# Reading a nanobody interface on a polymer-forming cytoskeletal protein

The target was a polymer-forming cytoskeletal protein from Alphaproteobacteria, possibly a single domain of it, and the binder was a 116-residue nanobody.

Target sequence: MATSETGKKLVVGKDICLSGEITACDTLVVEGQVEASLQGSRVFEVAECGDFKGNVEIEIAEIRGRFEGELVANSRLIIRRSGIATGNIRYRELEIEQGGRISGSVEVLPETGEGSPKESTEGT

Starting nanobody: QVQLQESGGGLVQPGGSLRLSCAASGDISSIDSIGWYRQSPGKQRELVATIFSDGKPFHVYSVKGRFTISRENAKNAWYLQMNSLKPEDTGVYYCHALRYRRPSSWGQGTQVTVSS

Here is the predicted structure of the unmutated complex.
Amino acid sequence: MATSETGKKLVVGKDICLSGEITACDTLVVEGQVEASLQGSRVFEVAECGDFKGNVEIEIAEIRGRFEGELVANSRLIIRRSGIATGNIRYRELEIEQGGRISGSVEVLPETGEGSPKESTEGT
Amino acid sequence: QVQLQESGGGLVQPGGSLRLSCAASGDISSIDSIGWYRQSPGKQRELVATIFSDGKPFHVYSVKGRFTISRENAKNAWYLQMNSLKPEDTGVYYCHALRYRRPSSWGQGTQVTVSS
Repeated sequence: MATSETGKKLVVGKDICLSGEITACDTLVVEGQVEASLQGSRVFEVAECGDFKGNVEIEIAEIRGRFEGELVANSRLIIRRSGIATGNIRYRELEIEQGGRISGSVEVLPETGEGSPKESTEGT
Repeated sequence: QVQLQESGGGLVQPGGSLRLSCAASGDISSIDSIGWYRQSPGKQRELVATIFSDGKPFHVYSVKGRFTISRENAKNAWYLQMNSLKPEDTGVYYCHALRYRRPSSWGQGTQVTVSS
């Protein structure tokens, strides 16, 4: 009987400024201004008024505000119409809305060798 | 192999609610996560919500607070509860299983239409 999801969530609210290292959280939501490194998380969200600078490695990122730095989205990077991601951006899958922007060094992550069949012709 | 069957779509007025179901069969233990995607005519398929194997959900911003993804392990079923529906939620909703070291699987889709 599992009644709740596990995983810790950190929300940096509007007008809050935070800097440092963020570990041990599963989800980071940035509505204010953050300059940090984020690793070991699965979900990274930057709200439209949010501004993140630093290094992020996660599974899913949804960017509606500004990101600058190094971003690794191991599953999916979602850039909304107001979203701007600048710097070294690496992702496995990308969703980008008209108006969203990515600039700098952009790379698609390589598939894991043993974990992915060579070509899944109907996998999507 | 994993097979997915969606159900629960339909026509509903704005502000209404629907609950989509995704029933899985086959190699269930290979499922790493389940996602719901939607596709409106003329647009690309977009993620709506995902639920990880440990039960942690993620909802995209446009549906947060209105939609809830959940799972019922005893039935090998996943749900998308959709409340406060808006016309822009109209589309075909697909269940998608991301599988550990296997190709992912898609359902056939269920139509959701929100119109006044």

Numbering runs sequentially along each chain and follows no antibody scheme. All structures and binding effects here are model predictions, and none should be taken as an experimental result.

The starting design met the target mainly through CDR2 and the neighboring framework. In CDR2, Thr50 lay against target Ile60, Phe52 against target Arg42 and Val43, and Phe58 across target Val43, Glu45 and Ile60. Binder Asp54 and Lys56 formed salt bridges with target Arg42 and Asp26, respectively.

In the framework, Tyr37 and Leu47 rested on target Arg76, Tyr61 lay against target Arg64, and Lys64 paired with target Glu45. CDR3 reached the target's C-terminal tail through Pro103.

Each step below made its substitutions in the binder, starting from the best design so far, and was judged against that design.

## 1. K56R and P103D

Together, K56R in CDR2 and P103D in CDR3 were computed to be unfavorable. Besides its salt bridge, Lys56 had hydrogen-bonded to target Thr27, while Pro103 had rested on target Pro117 and Ser120. Arginine keeps the charge but changes its geometry, and aspartate removes proline's backbone restraint. The variant could not be placed reliably, leaving the cause open.

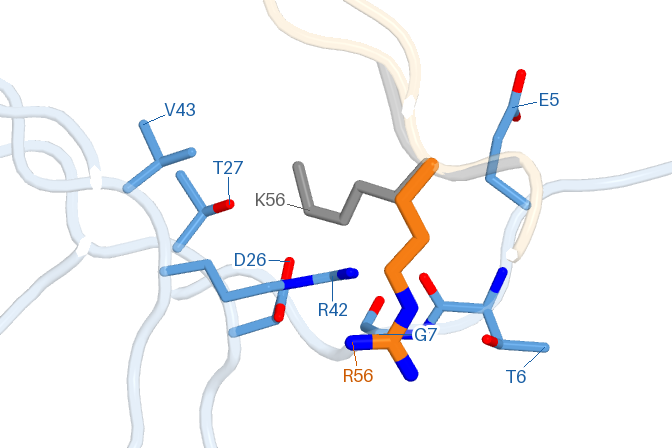
K56R overlaid on the earlier pose near target Asp26, Thr27 and Arg42, with the old side chain gray, the new one orange and target residues blue. In every panel, a dashed line is a polar contact in that particular model; the text goes by what most predictions agree on, which may be fewer bonds.

## 2. F58H and S105E

The pairing of F58H with S105E was computed to be unfavorable and gave no dependable pose. Histidine is smaller and more polar than Phe58, so it may have covered target Val43 and Ile60 less well. Ser105 in CDR3 had no stable contact, but its new charge could also have mattered.

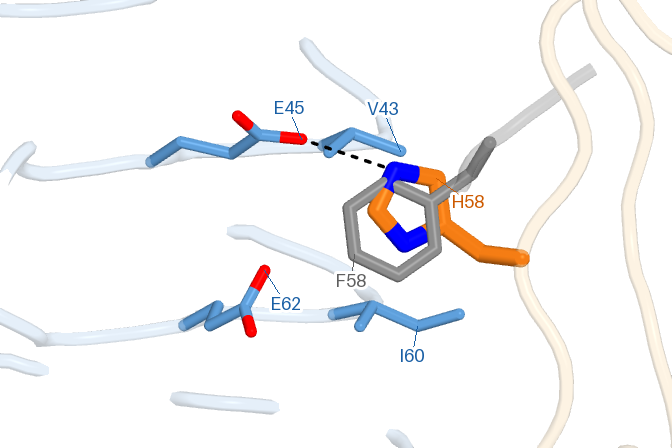
F58H beside target Val43, Glu45, Ile60 and Glu62.

## 3. F52N and R101I

F52N with R101I was also computed to be unfavorable. Asparagine removed the ring that had lain on target Arg42 and Val43, a plausible loss of packing, whereas Arg101 in CDR3 had only grazed target Glu114. With the pose uncertain, their effects could not be separated.

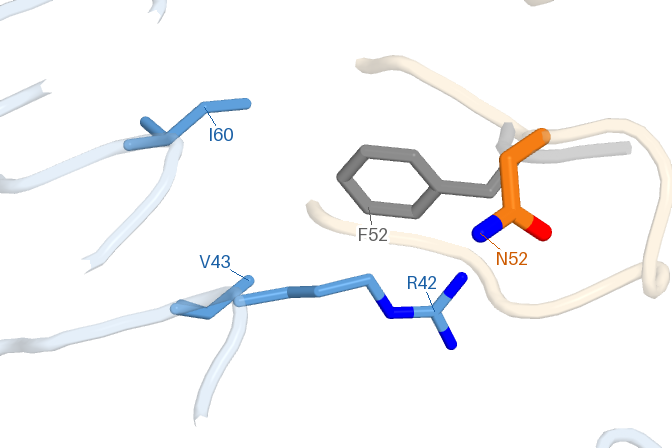
F52N overlaid on the earlier pose near target Arg42, Val43 and Ile60.

## 4. R101N

On its own, R101N was computed to be unfavorable. It removed a positive charge near target Glu114, and the complex was no longer predicted with confidence. So faint an original contact does not explain the result.

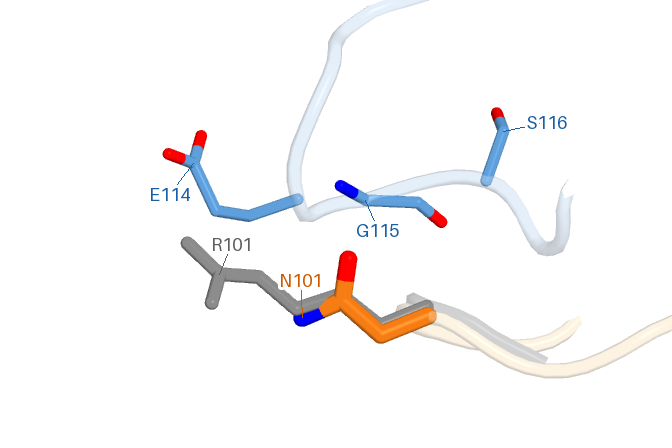
R101N overlaid on the earlier pose near target Glu114, Gly115 and Ser116.

## 5. F52M and S105G

Combining F52M and S105G was computed to be unfavorable, with no clear binding arrangement. Methionine is hydrophobic but lacks the flat face that Phe52 had offered target Arg42 and Val43. Glycine may also have loosened CDR3, although Ser105 had held no lasting contact.

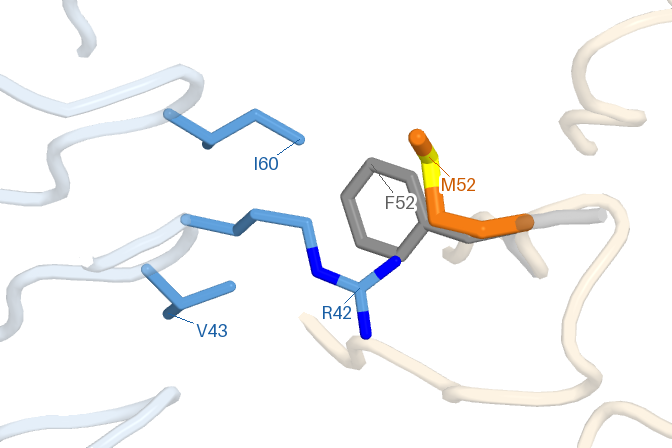
F52M overlaid on the earlier pose near target Arg42, Val43 and Ile60.

## 6. P57A and R101N

P57A in CDR2, joined with R101N, was computed to be unfavorable and left the pose unresolved. Pro57 had merely brushed target Glu5. Since R101N had already fared poorly alone, this step said little about the proline.

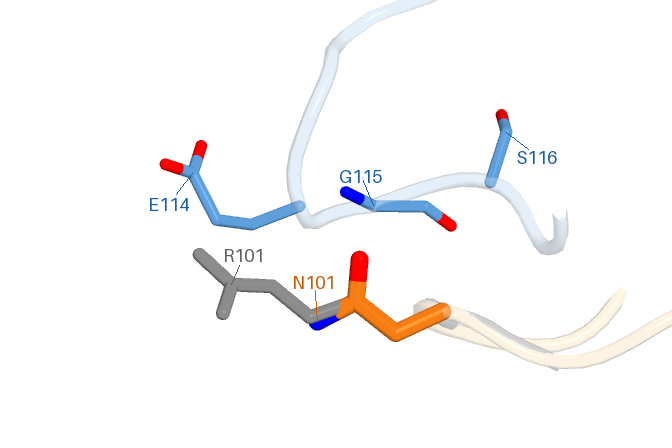
R101N overlaid on the earlier pose beside target Glu114, Gly115 and Ser116.

## 7. D54L and F58I

The CDR2 substitutions D54L and F58I were computed to be unfavorable. Leucine cannot make Asp54's salt bridge with target Arg42, and isoleucine has less reach than the ring that had spanned target Val43, Glu45 and Ile60. Either could have contributed, and no trustworthy pose emerged.

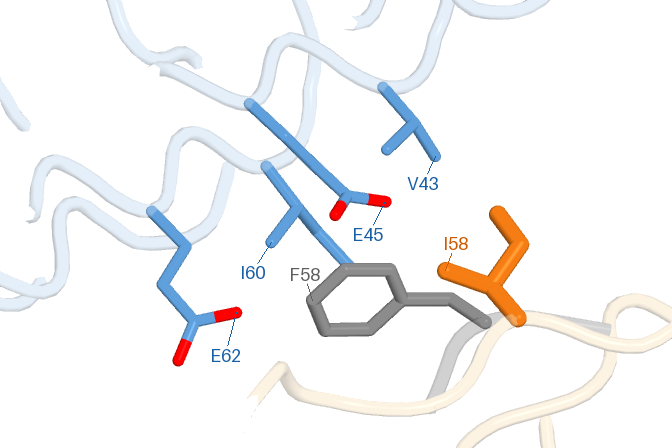
F58I overlaid on the earlier pose near target Val43, Glu45, Ile60 and Glu62.

## 8. R102F

R102F, in CDR3, was computed to be unfavorable. Arg102 had no persistent target contact, and the aromatic variant had no reliable placement, so the contacts offer no explanation.

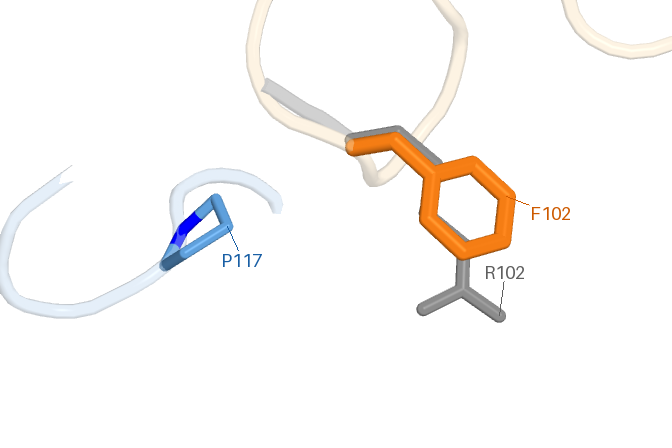
R102F overlaid on the earlier pose near target Pro117.

## 9. K56H and R101N

K56H alongside R101N was computed to be unfavorable, again without a settled pose. Histidine is short and mostly neutral, unlikely to preserve Lys56's salt bridge with target Asp26, but R101N alone could account for the outcome. The starting design remained the best design so far.

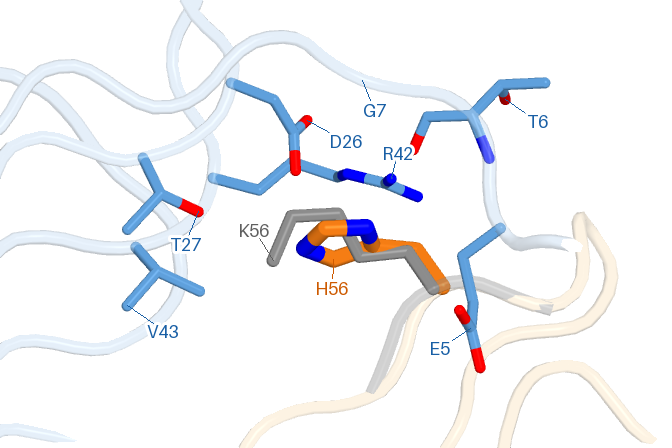
K56H overlaid on the earlier pose near target Asp26, Thr27 and Arg42.

## 10. L98R

The single CDR3 substitution L98R was computed to be strongly favorable. Leu98 had made no stable contact, whereas arginine formed a salt bridge with target Glu93, despite lying near the positive target residues Arg76 and Arg92. The pose shifted, and binder Lys56 lost its hydrogen bond to target Thr27. A long, charged side chain probably gave CDR3 a hold on the target that leucine could not. L98R was carried forward.

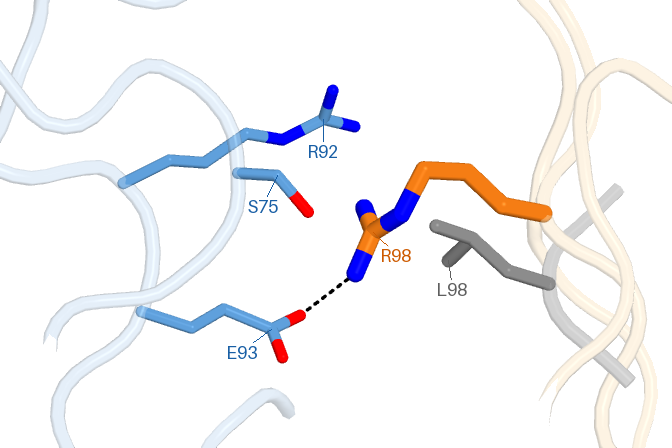
L98R with target Ser75, Arg92 and Glu93.

## 11. F52Q and D54Q

F52Q and D54Q together were computed to be strongly unfavorable. Phe52 had by now been lying against target Arg42, Glu59 and Ile60, with Asp54 still paired to that arginine. The glutamines removed both the ring and the negative charge around target Arg42, which may explain why no convincing pose remained.

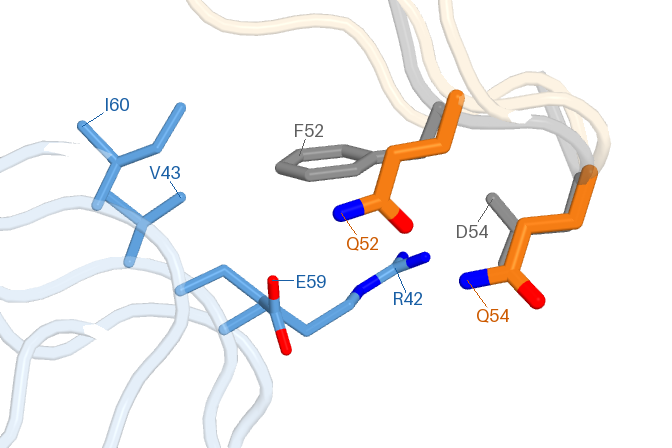
F52Q and D54Q overlaid on the earlier pose near target Arg42, Val43, Glu59 and Ile60.

## 12. K56L and R98T

K56L with R98T was computed to be favorable. Lys56 had been sitting against target Arg42, like charge beside like charge, whereas leucine packed against target Asp26 and Arg42 without that repulsion. Thr98 made no lasting contact, giving up both the salt bridge to target Glu93 and the nearness to the target's arginines.

The pose moved again, and binder Phe58 gained contact with target Glu62. Relief of repulsion is a reasonable reading, though neither substitution was isolated. Both were kept.

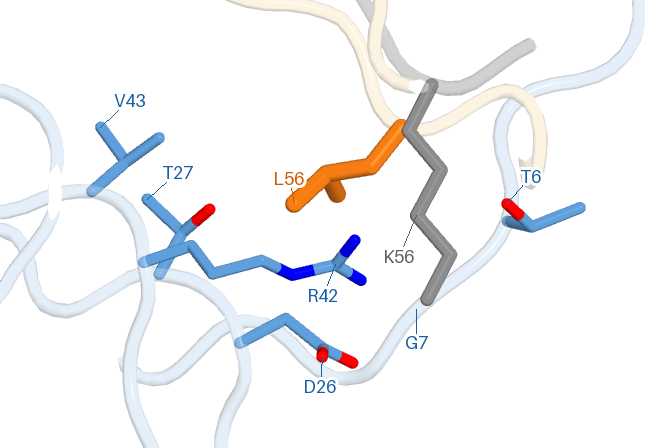
K56L with target Asp26, Thr27, Arg42 and Val43.

## 13. D32S

D32S in CDR1 was computed to be essentially neutral. Neither aspartate nor serine engaged the target steadily, consistent with a position outside the main interface. Asp32 stayed.

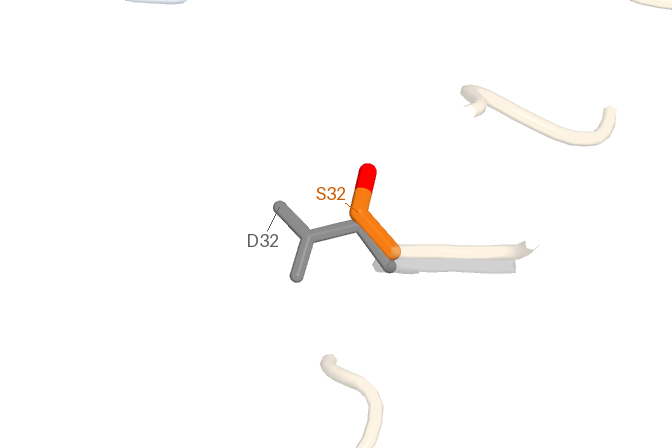
D32S, with no target residue close enough to be drawn.

## 14. F52W and G55D

The CDR2 pair F52W and G55D was computed to be strongly unfavorable, and the binder could not be positioned reliably. Tryptophan may have been too bulky for Phe52's place against target Arg42, Glu59 and Ile60. Alternatively, replacing Gly55, which had skimmed target Ser4 and Thr6, may have strained the loop's turn.

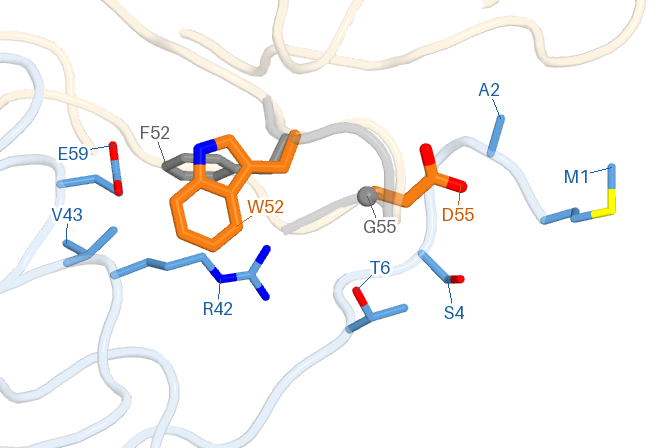
F52W and G55D overlaid on the earlier pose near target Ser4, Thr6, Arg42 and Glu59.

## 15. L56G and R101K

L56G plus R101K was computed to be unfavorable. Where leucine had packed against target Asp26 and Arg42, glycine scarcely reached the arginine. Lys101 lost Arg101's faint contact with target Gly113, while binder Phe52 gained contact with target Val43. The missing packing at position 56 was the most visible cost, though not an isolated one.

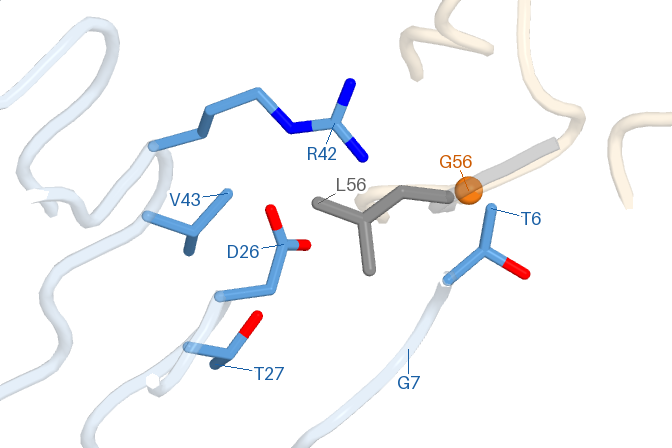
L56G with target Asp26, Thr27, Arg42 and Val43.

## 16. L56Y and R101G

Introducing L56Y with R101G was computed to be strongly unfavorable and yielded no credible pose. Tyrosine may have crowded the space leucine occupied beside target Asp26 and Arg42. Arg101 had only grazed target Gly113, but glycine could have made CDR3 more mobile.

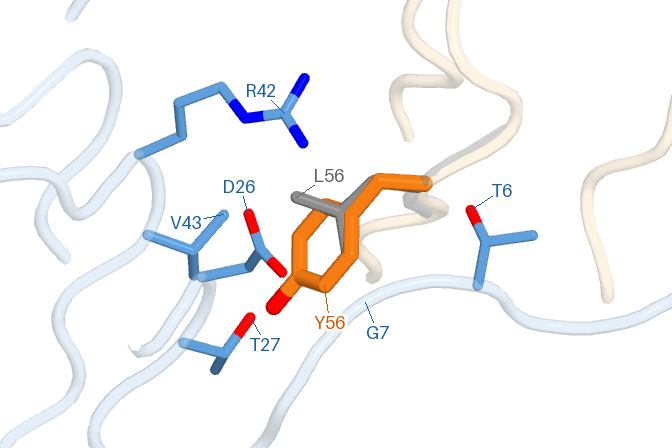
L56Y overlaid on the earlier pose near target Asp26, Thr27 and Arg42.

## 17. T50S and D54Y

T50S and D54Y, both in CDR2, were computed to be strongly unfavorable. Serine lacks the methyl group of Thr50, which had rested on target Ile60, and tyrosine cannot form Asp54's salt bridge with target Arg42. The new pose was uncertain, so neither loss could be singled out.

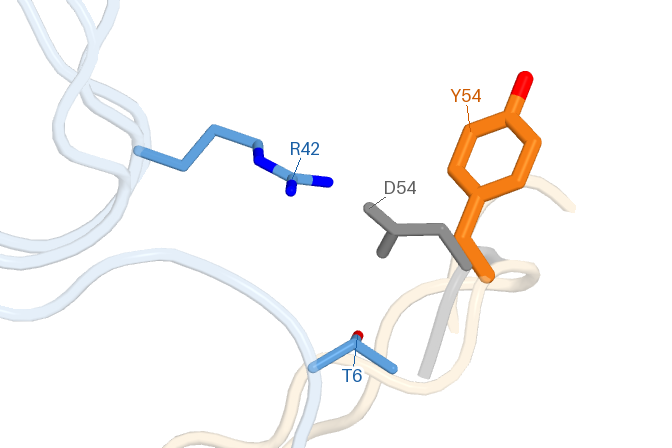
D54Y overlaid on the earlier pose near target Thr6 and Arg42.

## 18. T98R and R101N

T98R together with R101N was computed to be favorable. Unlike threonine, Arg98 engaged the target, this time forming a salt bridge with Glu59 and packing against Ser75. Asn101 only brushed target Thr112 and Gly113, and binder Asp32 now lay near the like charge of target Glu59.

The new salt bridge is the likelier source of the gain, but the substitutions were not separated in this design. R101N had been unfavorable in the starting design, a reminder that an outcome belongs to its sequence context. Both were carried forward.

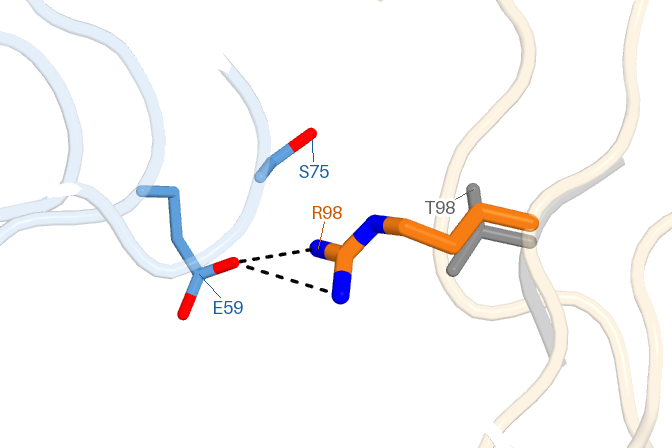
T98R with target Glu59 and Ser75.

## 19. T50V

T50V was computed to be about neutral. Valine, similar to threonine in shape, kept the contact with target Ile60, suggesting that the hydroxyl mattered little. Binder Asp32 no longer sat close to target Glu59, without evident benefit. Thr50 was retained.

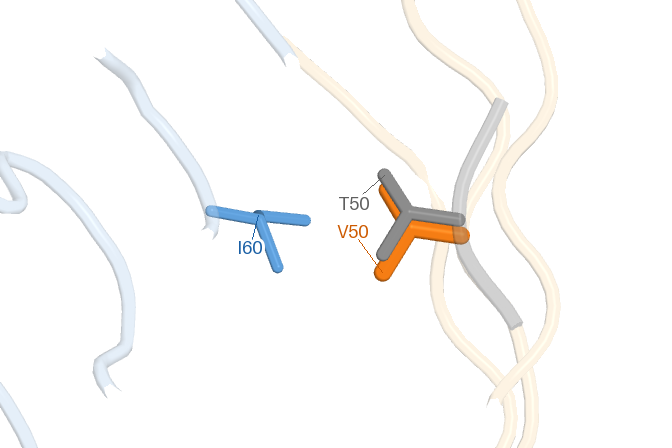
T50V against target Ile60.

## The final design and what this target asks of a binder

The best design overall came from step 18 and differed from the start by K56L, L98R and R101N. It was computed to be far more favorable than the starting design, with a confidently predicted interface.

Final nanobody: QVQLQESGGGLVQPGGSLRLSCAASGDISSIDSIGWYRQSPGKQRELVATIFSDGLPFHVYSVKGRFTISRENAKNAWYLQMNSLKPEDTGVYYCHARRYNRPSSWGQGTQVTVSS

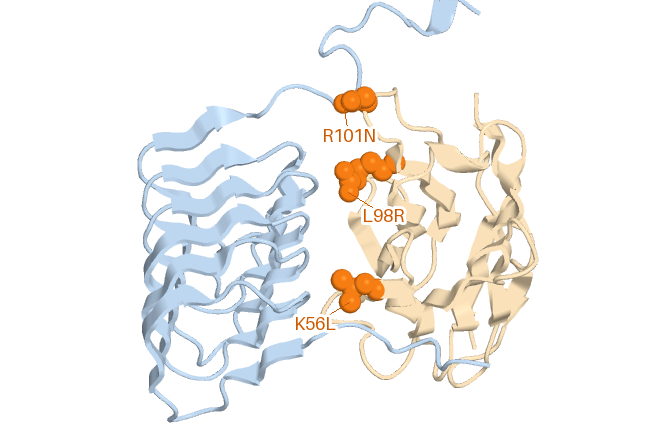
The final complex, with the target pale blue, the binder pale orange and the side chains that differ from the start as orange spheres.

The predictions favored a CDR2 fitted closely around target Arg42 and Ile60. Binder Phe52 lay against both and against target Glu59, while Phe58 covered target Val43, Glu45, Ile60, Glu62 and Ile78. Binder position 54 was best left as aspartate to pair with target Arg42, and position 56 as a medium-sized, uncharged leucine. Position 50 accepted either threonine or valine. In CDR3, the predictions favored arginine at position 98, reaching an acidic target residue.

The framework, never varied, supplied the rest. Tyr37 and Leu47 lay on target Arg76, Leu47 and Tyr61 made backbone hydrogen bonds with target Glu95 and Glu62, respectively, and Lys64 paired with target Glu45.

The predictions argued against replacing binder Phe52, Phe58 or Asp54, and against glycine or tyrosine in place of Leu56, although all of that evidence came from paired substitutions. They also suggested avoiding a positive charge pressed against target Arg42, and caution at binder positions 101 and 102, where substitutions could be unfavorable even with little or no target contact.